# A nanobody against universal stress protein UspA

The target is universal stress protein UspA from Paracoccaceae.

Target sequence: MYRKIVFPVDLTHIDQLARALQTAIDLALHYKAEICFLGVTGTAPSAIARTPHDYENKLAAFASEQGLAHGLTTSFKACLSHDPTIDTDKTLLAAIEELGGDLVVMQTHAPQALDYVWAGHGDTIAARSQASVFLVR

Starting nanobody, numbered sequentially along the chain: EVQLVESGGGVVQPGGSLRLSCAASGSISSFDIMAWYRQAPGKQRELVALITGGGTIYSADSVKGRFTISRVNAKDTVYLQMNSLRPEDTALYYCYMQEIEDGEITPYWGQGTLVTVSS

Co-folded model of the target and the binder:
């Protein structure tokens, strides 16, 4: 049924995404689908990454870790935001279409992580994307 | 350019123990993933256990509680402690390490060390 799952990830808040991540893994195993981990980073240093290149390597490592640990085909896409006020919805929608994702699994919010980068964007993705969307609470 | 050499395989009775070693020709502190795989006759290669550069460990369900992966960076060596061995653990065991640069994975494989569990 599904062939390519897109999982919007926040590397600084992985521990807050456990339920959504496990959901994506379980669905990928069931459908024999691949998972693409989608991240967004700015140009300024952060706690997780000093540069966009450093961020990309960390996202690649996370995707590889998940693929090897669970026996899944995984990939990643790091989207660069030059302005942190740029519309995250547009970036996510464009990335899902470019990647050919047919299912998006994402955490809707992270109550203990107020700066969770994808918080609140699930509604727009569900309304606007051609892909199926699984919003995890 | 990095070479991995496994050792510690052998023949052991059911319930016995073995410790596999994987010595790297260079520093292992730069690798993102260090792992053990195995391949039994007529089967596909499967993950046994992995450890990330950050220390997170994953183990296959079939070996949880019996096998422990570890590393010693000062010796550039990764270990697999195998306890409570069963005949179904008989396989060629491979060391695997990888590094990531510019988003690209470079894998390194050892040649394997044979573990036979039989009475």
């Amino acid at each position: 049924m599904y062939r390519k799952i897109v999982f919007p990830v926040d590397l600084t808040h992985i521990d807050q995404l456990a339920r959504a991540l496990q959901t994506a893994i379980d669905l990928a195993l069931h459908y024999k689908a691949e998972i693409c981990f989608l991240g967004v980073t700015g140009t300024a240093p952060s706690a997780i990454a000093r540069t966009p290149h450093d961020y990309e390597n960390k996202l690649a490592a996370f995707a590889s870790e998940q693929g090897l640990a669970h026996g899944l085909t995984t990939s990643f896409k790091a989207c660069l935001s030059h302005d942190p006020t740029i519309d995250t919805d547009k970036t996510l929608l464009a990335a899902i279409e470019e990647l050919g994702g047919d299912l998006v699994v994402m955490q809707t919010h992270a109550p203990q992580a107020l700066d969770y980068v994808w918080a609140g964007h699930g509604d727009t993705i569900a309304a606007r994307s051609q892909a199926s969307v699984f919003l995890v609470r | 350019e990095v070479q991995l050499v496994e050792s510690g395989g052998g023949v052991v009775q059911p319930g016995g123990s073995l410790r596999l070693s994987c010595a790297a020709s260079g520093s292992i502190s730069s690798f993102d993933i260090m792992a053990w795989y195995r391949q039994a006759p007529g089967k596909q290669r499967e993950l046994v256990a992995l450890i990330t550069g950050g220390g997170t460990i994953y183990s296959a369900d079939s070996v949880k509680g019996r096998f422990t992966i570890s590393r010693v960076n000062a010796k550039d060596t990764v270990y697999l402690q195998m306890n409570s061995l069963r005949p179904e653990d008989t396989a060629l065991y491979y060391c695997y390490m990888q590094e990531i640069e510019d988003g690209e994975i470079t894998p390194y494989w050892g040649q394997g060390t044979l573990v036979t569990v039989s009475s």

All structures and binding effects described here are computed, not measured.

## Round 1

The starting nanobody receives T56R in CDR2 and Y96N, Q98L and I100V in CDR3. T56 and Y96 graze target E65 and L68, respectively, Q98 hydrogen-bonds to target S64, and I100 rests against target N57, A60 and A61.

Predicted binding is sharply reduced, and the variant cannot be placed reliably on the target. Leucine cannot make the side-chain hydrogen bond to S64, and valine offers less nonpolar surface, either of which may contribute.

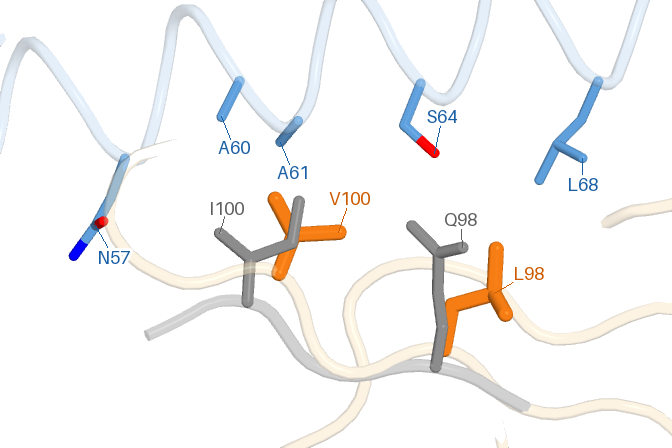
Binder mutations I100V and Q98L are laid onto the parent pose near target N57, A60, A61, S64 and L68, with old side chains gray, new ones orange and target residues blue. The close-ups each come from a single predicted structure, whose polar contacts are dashed; the text counts only contacts that most of the models share.

## Round 2

D32S in CDR1 accompanies T52L, T56A and Y58R in CDR2. D32 touches target A61, T52 lies against target E65, and T56 brushes it. Y58 hydrogen-bonds to target E65 and Q66 and also contacts A69.

The variant badly underperforms the starting sequence in silico, with no dependable binding geometry. Reshaping several neighbors of E65 at once may disrupt the fit there.

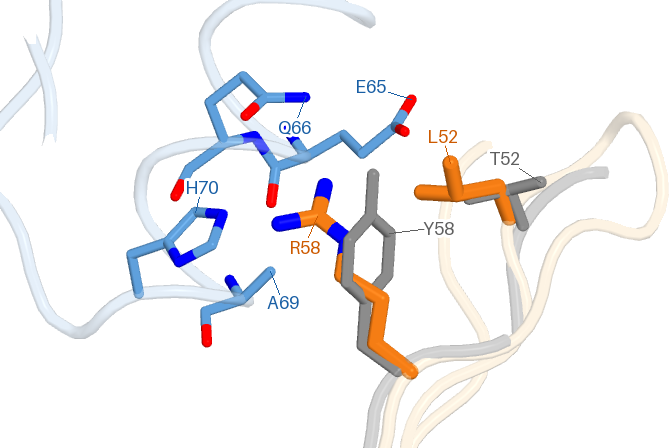
Y58R and T52L are superposed on the parent pose beside target E65, Q66, A69 and H70.

## Round 3

The mutations are T56R, Y58N, Q98E and G103T. In the parent sequence, T56 grazes target E65, Y58 bonds to E65 and Q66, Q98 bonds to S64, and the backbone of G103, in CDR3, bonds to N57.

This set is predicted to stabilize the complex and becomes the parent sequence. R56 forms a salt bridge with target E65 and reaches F62. N58 retains the E65 hydrogen bond and A69 contact, and E98 still bonds to S64. T103 keeps the backbone bond while adding contact with target E56 and F76. Charge pairing and the extra packing plausibly outweigh the loss of the Q66 bond and of binder L50's contact with target L68.

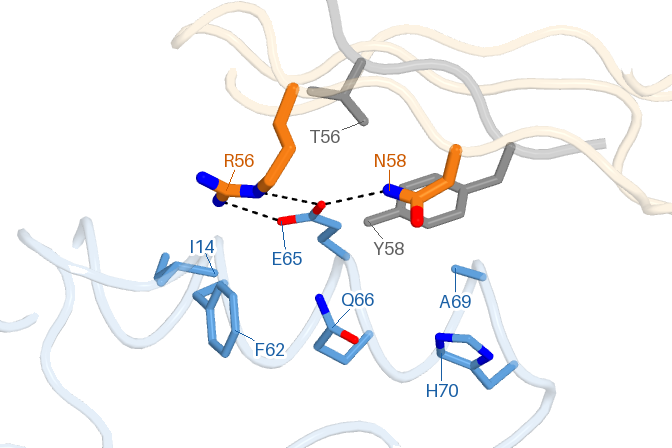
Y58N and T56R are shown with target I14, F62, E65, Q66, A69 and H70.

## Round 4

R56S, I100V, D102S and T103S each shorten a side chain. R56 holds the salt bridge to target E65, I100 covers A60 and A61, and T103 meets E56 and F76. In CDR3, D102 hydrogen-bonds to target H53 and, through its backbone, to N57.

A large destabilization is predicted, and the docking is uncertain. Serine cannot supply arginine's charge, and the smaller CDR3 residues probably fill the interface less well.

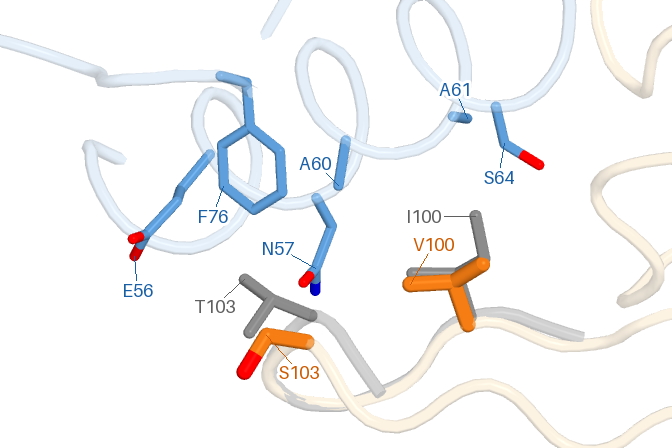
T103S and I100V are overlaid on the parent pose near target E56, N57, A60, A61, S64 and F76.

## Round 5

S30G in CDR1 and G53I in CDR2 alter residues with no steady target contact. They come with D102N, at the residue bonded to target H53 and N57, and T103A, at the one touching E56 and F76.

Predicted binding is improved, and all four mutations carry forward. N102 and A103 preserve their predecessors' contacts, G30 and I53 make no lasting ones, and binder I100 regains contact with target N57. Evidently a neutral amide can partner H53, and a methyl group can reach F76. So small a change in contacts does not clearly explain the gain.

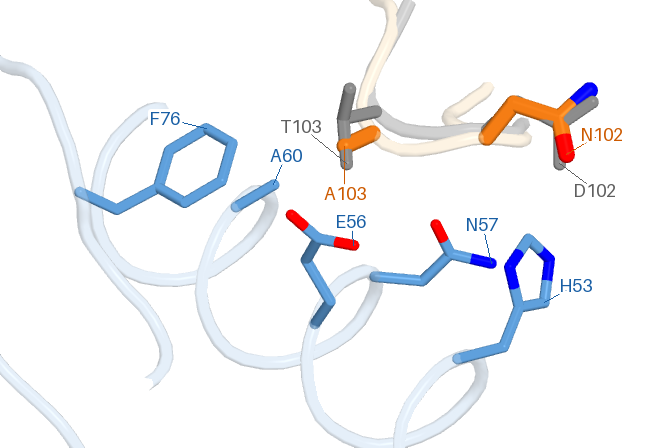
T103A and D102N appear with target H53, E56, N57, A60 and F76.

## Round 6

This round tests R56K, N58A, I100P and N102T. R56 and N58 both engage target E65, I100 lies over N57, A60 and A61, and N102 bonds to H53 and N57.

In silico, the variant falls far short of the parent sequence and finds no well-defined orientation. Lysine keeps the positive charge, but alanine cannot replace N58's hydrogen bond, and proline may distort CDR3 by restricting its backbone.

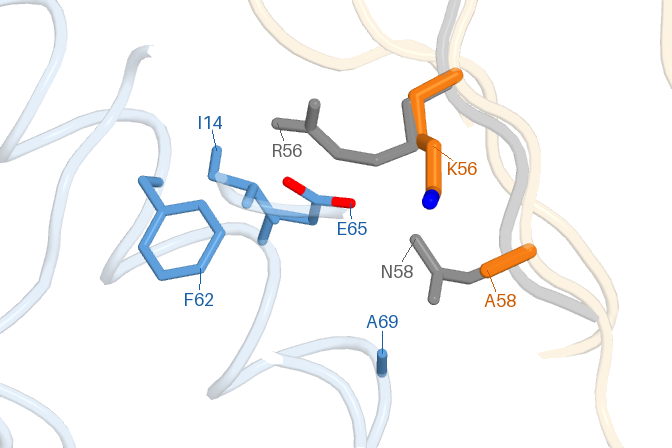
R56K and N58A are laid onto the parent pose beside target I14, F62, E65 and A69.

## Round 7

R56S is combined with E99K, E101Y and A103G in CDR3. R56 pairs with target E65, E99 has no steady partner, E101 hydrogen-bonds to target H53, and A103 touches E56 and F76.

These mutations are predicted to destabilize the complex considerably. S56 makes only a hydrogen bond to E65, K99 stays out of contact, and Y101 merely skims target N57. G103 keeps its backbone bond but no longer packs. Binder L47, in the framework, loses target A69, and I100 loses N57. Losing both the salt bridge and nonpolar contact is a likely cause.

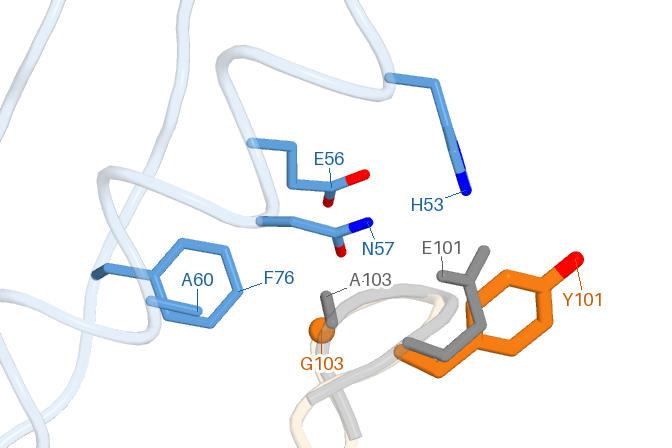
A103G and E101Y are drawn with target H53, E56, N57, A60 and F76.

## Round 8

The next variant carries I33R, N58A, Y96M and E98R. I33, in CDR1, sits against target S64, E65 and L68. N58 bonds to target E65, Y96 grazes L68, and E98 bonds to S64.

Predicted binding drops steeply, leaving the arrangement of the complex unresolved. Although target E65 is acidic, long, charged arginines may fit poorly in the close quarters around S64 and the nonpolar L68.

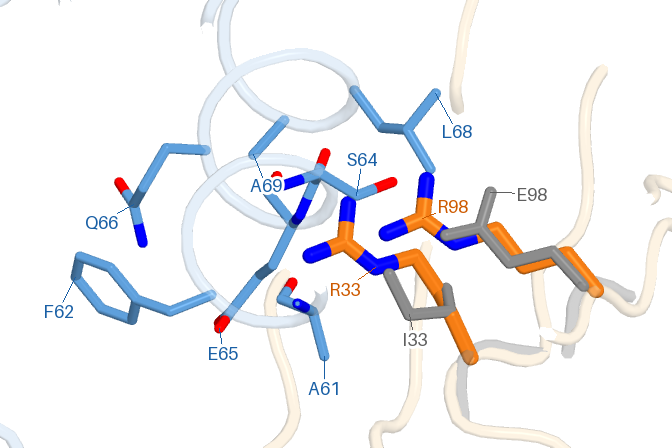
I33R and E98R are superposed on the parent pose near target A61, F62, S64, E65, Q66, L68 and A69.

## Round 9

Here the mutations are I53R, R56S, I100V and N102D. Binder I53 has no steady contact, R56 pairs with target E65, I100 spans N57, A60 and A61, and N102 bonds to H53 and N57.

The variant underperforms the parent sequence in silico. R53 finds no partner, and D102 reproduces the asparagine's contacts. S56 again trades the salt bridge for a hydrogen bond, V100 no longer reaches target A60, and binder L47 loses A69. The weaker pairing with E65 and thinner packing may account for the decline.

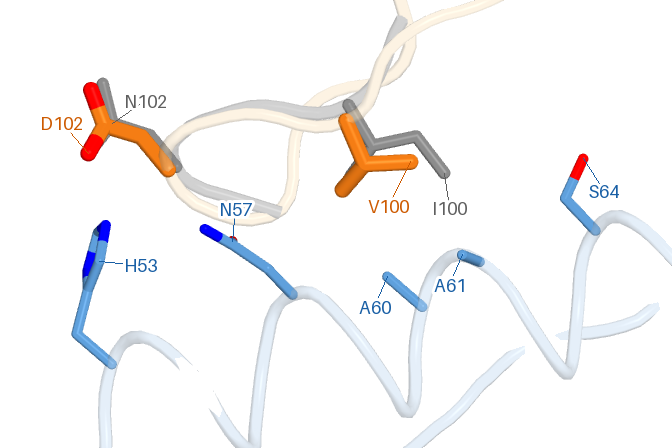
I100V and N102D are shown with target H53, N57, A60, A61 and S64.

## Round 10

M34T in CDR1 joins E99K, T106I and P107N in CDR3. None of the original residues touches the target consistently.

Together they are predicted to stabilize the complex, giving a new parent sequence. The replacements make no steady contacts either, while binder E101 loses its bond to target H53 and N102 loses its backbone bond to N57. The contacts do not explain the improvement, which might reflect a change in loop conformation.

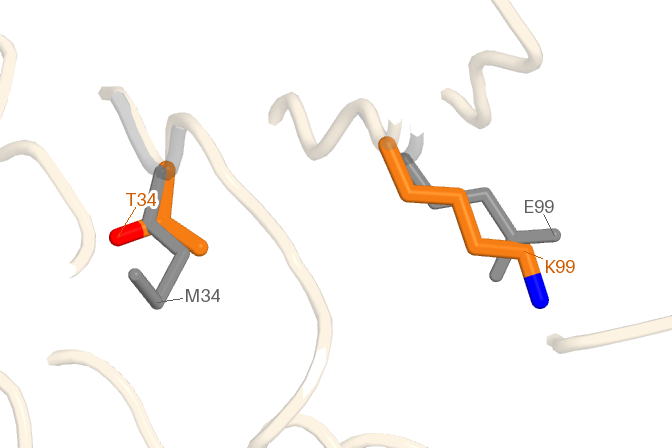
M34T and E99K are shown, with no target residue close enough to be drawn.

## Round 11

This variant contains D32A, I33L, Y96K and N102T. D32 contacts target A61, I33 lies against S64, E65 and L68, Y96 now rests on L68, and N102 bonds to H53.

Predicted binding is greatly reduced. A32 keeps A61, but L33 loses E65, and K96 and T102 disengage. Binder L50, T52 and I53 pick up target E65, A61 and K58, respectively, while L50 and N58 leave A69 and I100 leaves A61. The nanobody appears to shift, perhaps because it has less hold on L68 and H53.

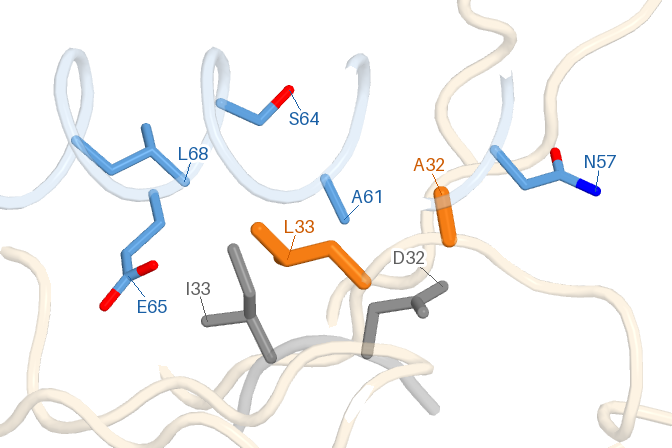
I33L and D32A appear beside target N57, A61, S64, E65 and L68.

## Round 12

D32N, Y96M, E101F and A103T are introduced. D32 touches target A61, Y96 meets L68, and E101 skims N57. A103 contacts E56 and F76 and bonds to N57 through its backbone.

The set is predicted to destabilize the complex severely. M96 retains L68, but N32 makes only glancing contacts and F101 no steady ones. T103 loses the backbone bond and just brushes E56 and F76. Since threonine fitted here in round 3, the cause probably involves the altered surroundings more than its size alone.

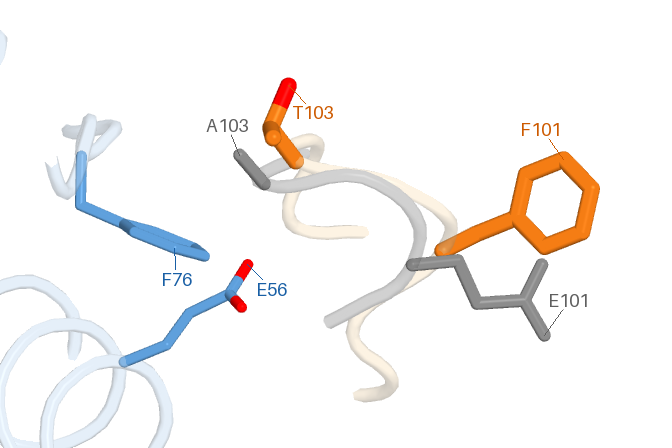
A103T and E101F are shown near target E56 and F76, with the old binder laid onto the new pose.

## Round 13

E98Q, I100V, E101R and I105F all fall in CDR3. E98 bonds to target S64, I100 covers N57, A60 and A61, E101 grazes N57, and I105 grazes S64.

Predicted binding is essentially unchanged, and the parent sequence is retained. Q98 keeps the hydrogen bond, and R101 remains peripheral. V100 gives up target A60, whereas F105 settles against A60, S64 and F76. The aromatic ring may compensate for the smaller valine.

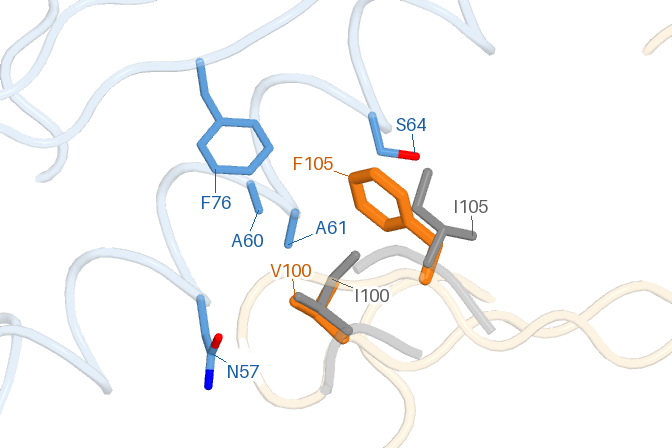
I100V and I105F are drawn with target N57, A60, A61, S64 and F76.

## Round 14

L50A and R56N in CDR2 are paired with Y96L and I105W. L50 contacts target A69, R56 forms the salt bridge to E65, Y96 rests on L68, and I105 brushes S64.

The variant performs far worse in silico, and its placement on the target is unreliable. The salt bridge is no longer possible, smaller residues at 50 and 96 may leave gaps, and tryptophan may be too bulky at 105.

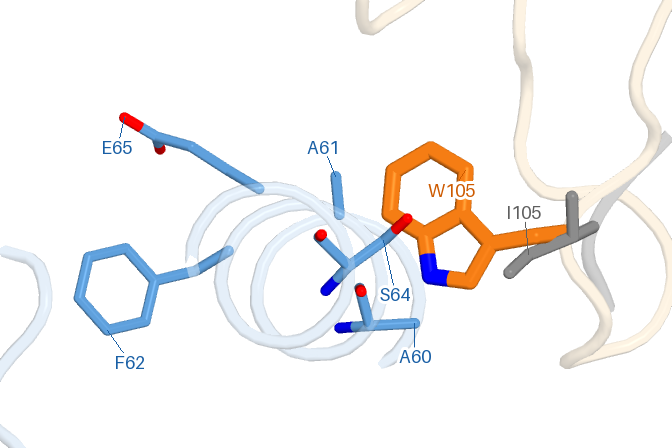
I105W is overlaid on the parent pose near target A60, A61, F62, S64 and E65.

## Round 15

The mutations are Y96F, E98D, N102R and I105T. Y96 contacts target L68, E98 and N102 hydrogen-bond to S64 and H53, respectively, and I105 lightly touches S64.

Predicted binding falls markedly. F96, D98 and T105 keep their predecessors' contacts, but R102 abandons H53 and only grazes target N57. That lost hydrogen bond is the most visible candidate for the cause, though it is not tested alone.

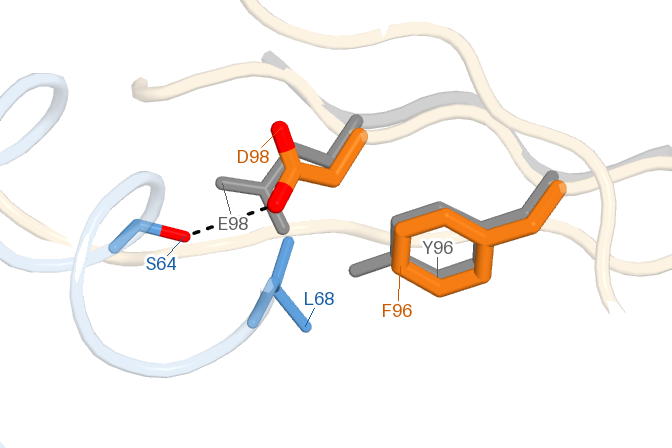
E98D and Y96F are shown with target S64 and L68.

## What the predictions favor

The best design comes from round 10 and accumulates the mutations of rounds 3, 5 and 10. It far outperforms the starting nanobody in silico, and its interface is modelled with confidence.

Final sequence: EVQLVESGGGVVQPGGSLRLSCAASGSISGFDITAWYRQAPGKQRELVALITIGGRINSADSVKGRFTISRVNAKDTVYLQMNSLRPEDTALYYCYMEKIENAEIINYWGQGTLVTVSS

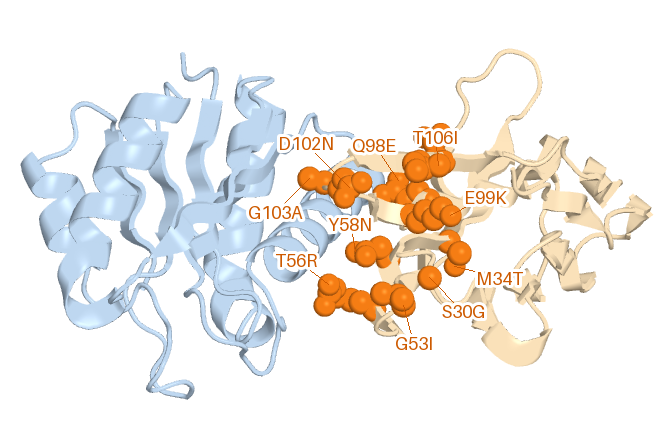
The final complex is shown with the target pale blue, the binder pale orange and side chains that differ from the start as orange spheres.

Because mutations always come in groups, preferences at single positions are inferences. The predictions favor a binder that surrounds target E65, with arginine at 56 for a salt bridge, a hydrogen-bond donor such as asparagine at 58, and T52 alongside. Nonpolar surface from binder I33, Y96, L47 and L50 covers target L68 and A69, while I100 and D32 meet the patch around A61.

Elsewhere in CDR3, glutamate or glutamine at 98 suits target S64, and asparagine or aspartate at 102 suits target H53. A small residue at 103, alanine in the best design, reaches target E56 and F76 while its backbone bonds to N57.

Every variant that replaces R56, I33 or Y96 fares worse in silico, as does every one with serine, threonine or arginine at 102. The predictions argue against those changes, and against shrinking the side chains that cover the target's helical surface unless another residue makes up the contact.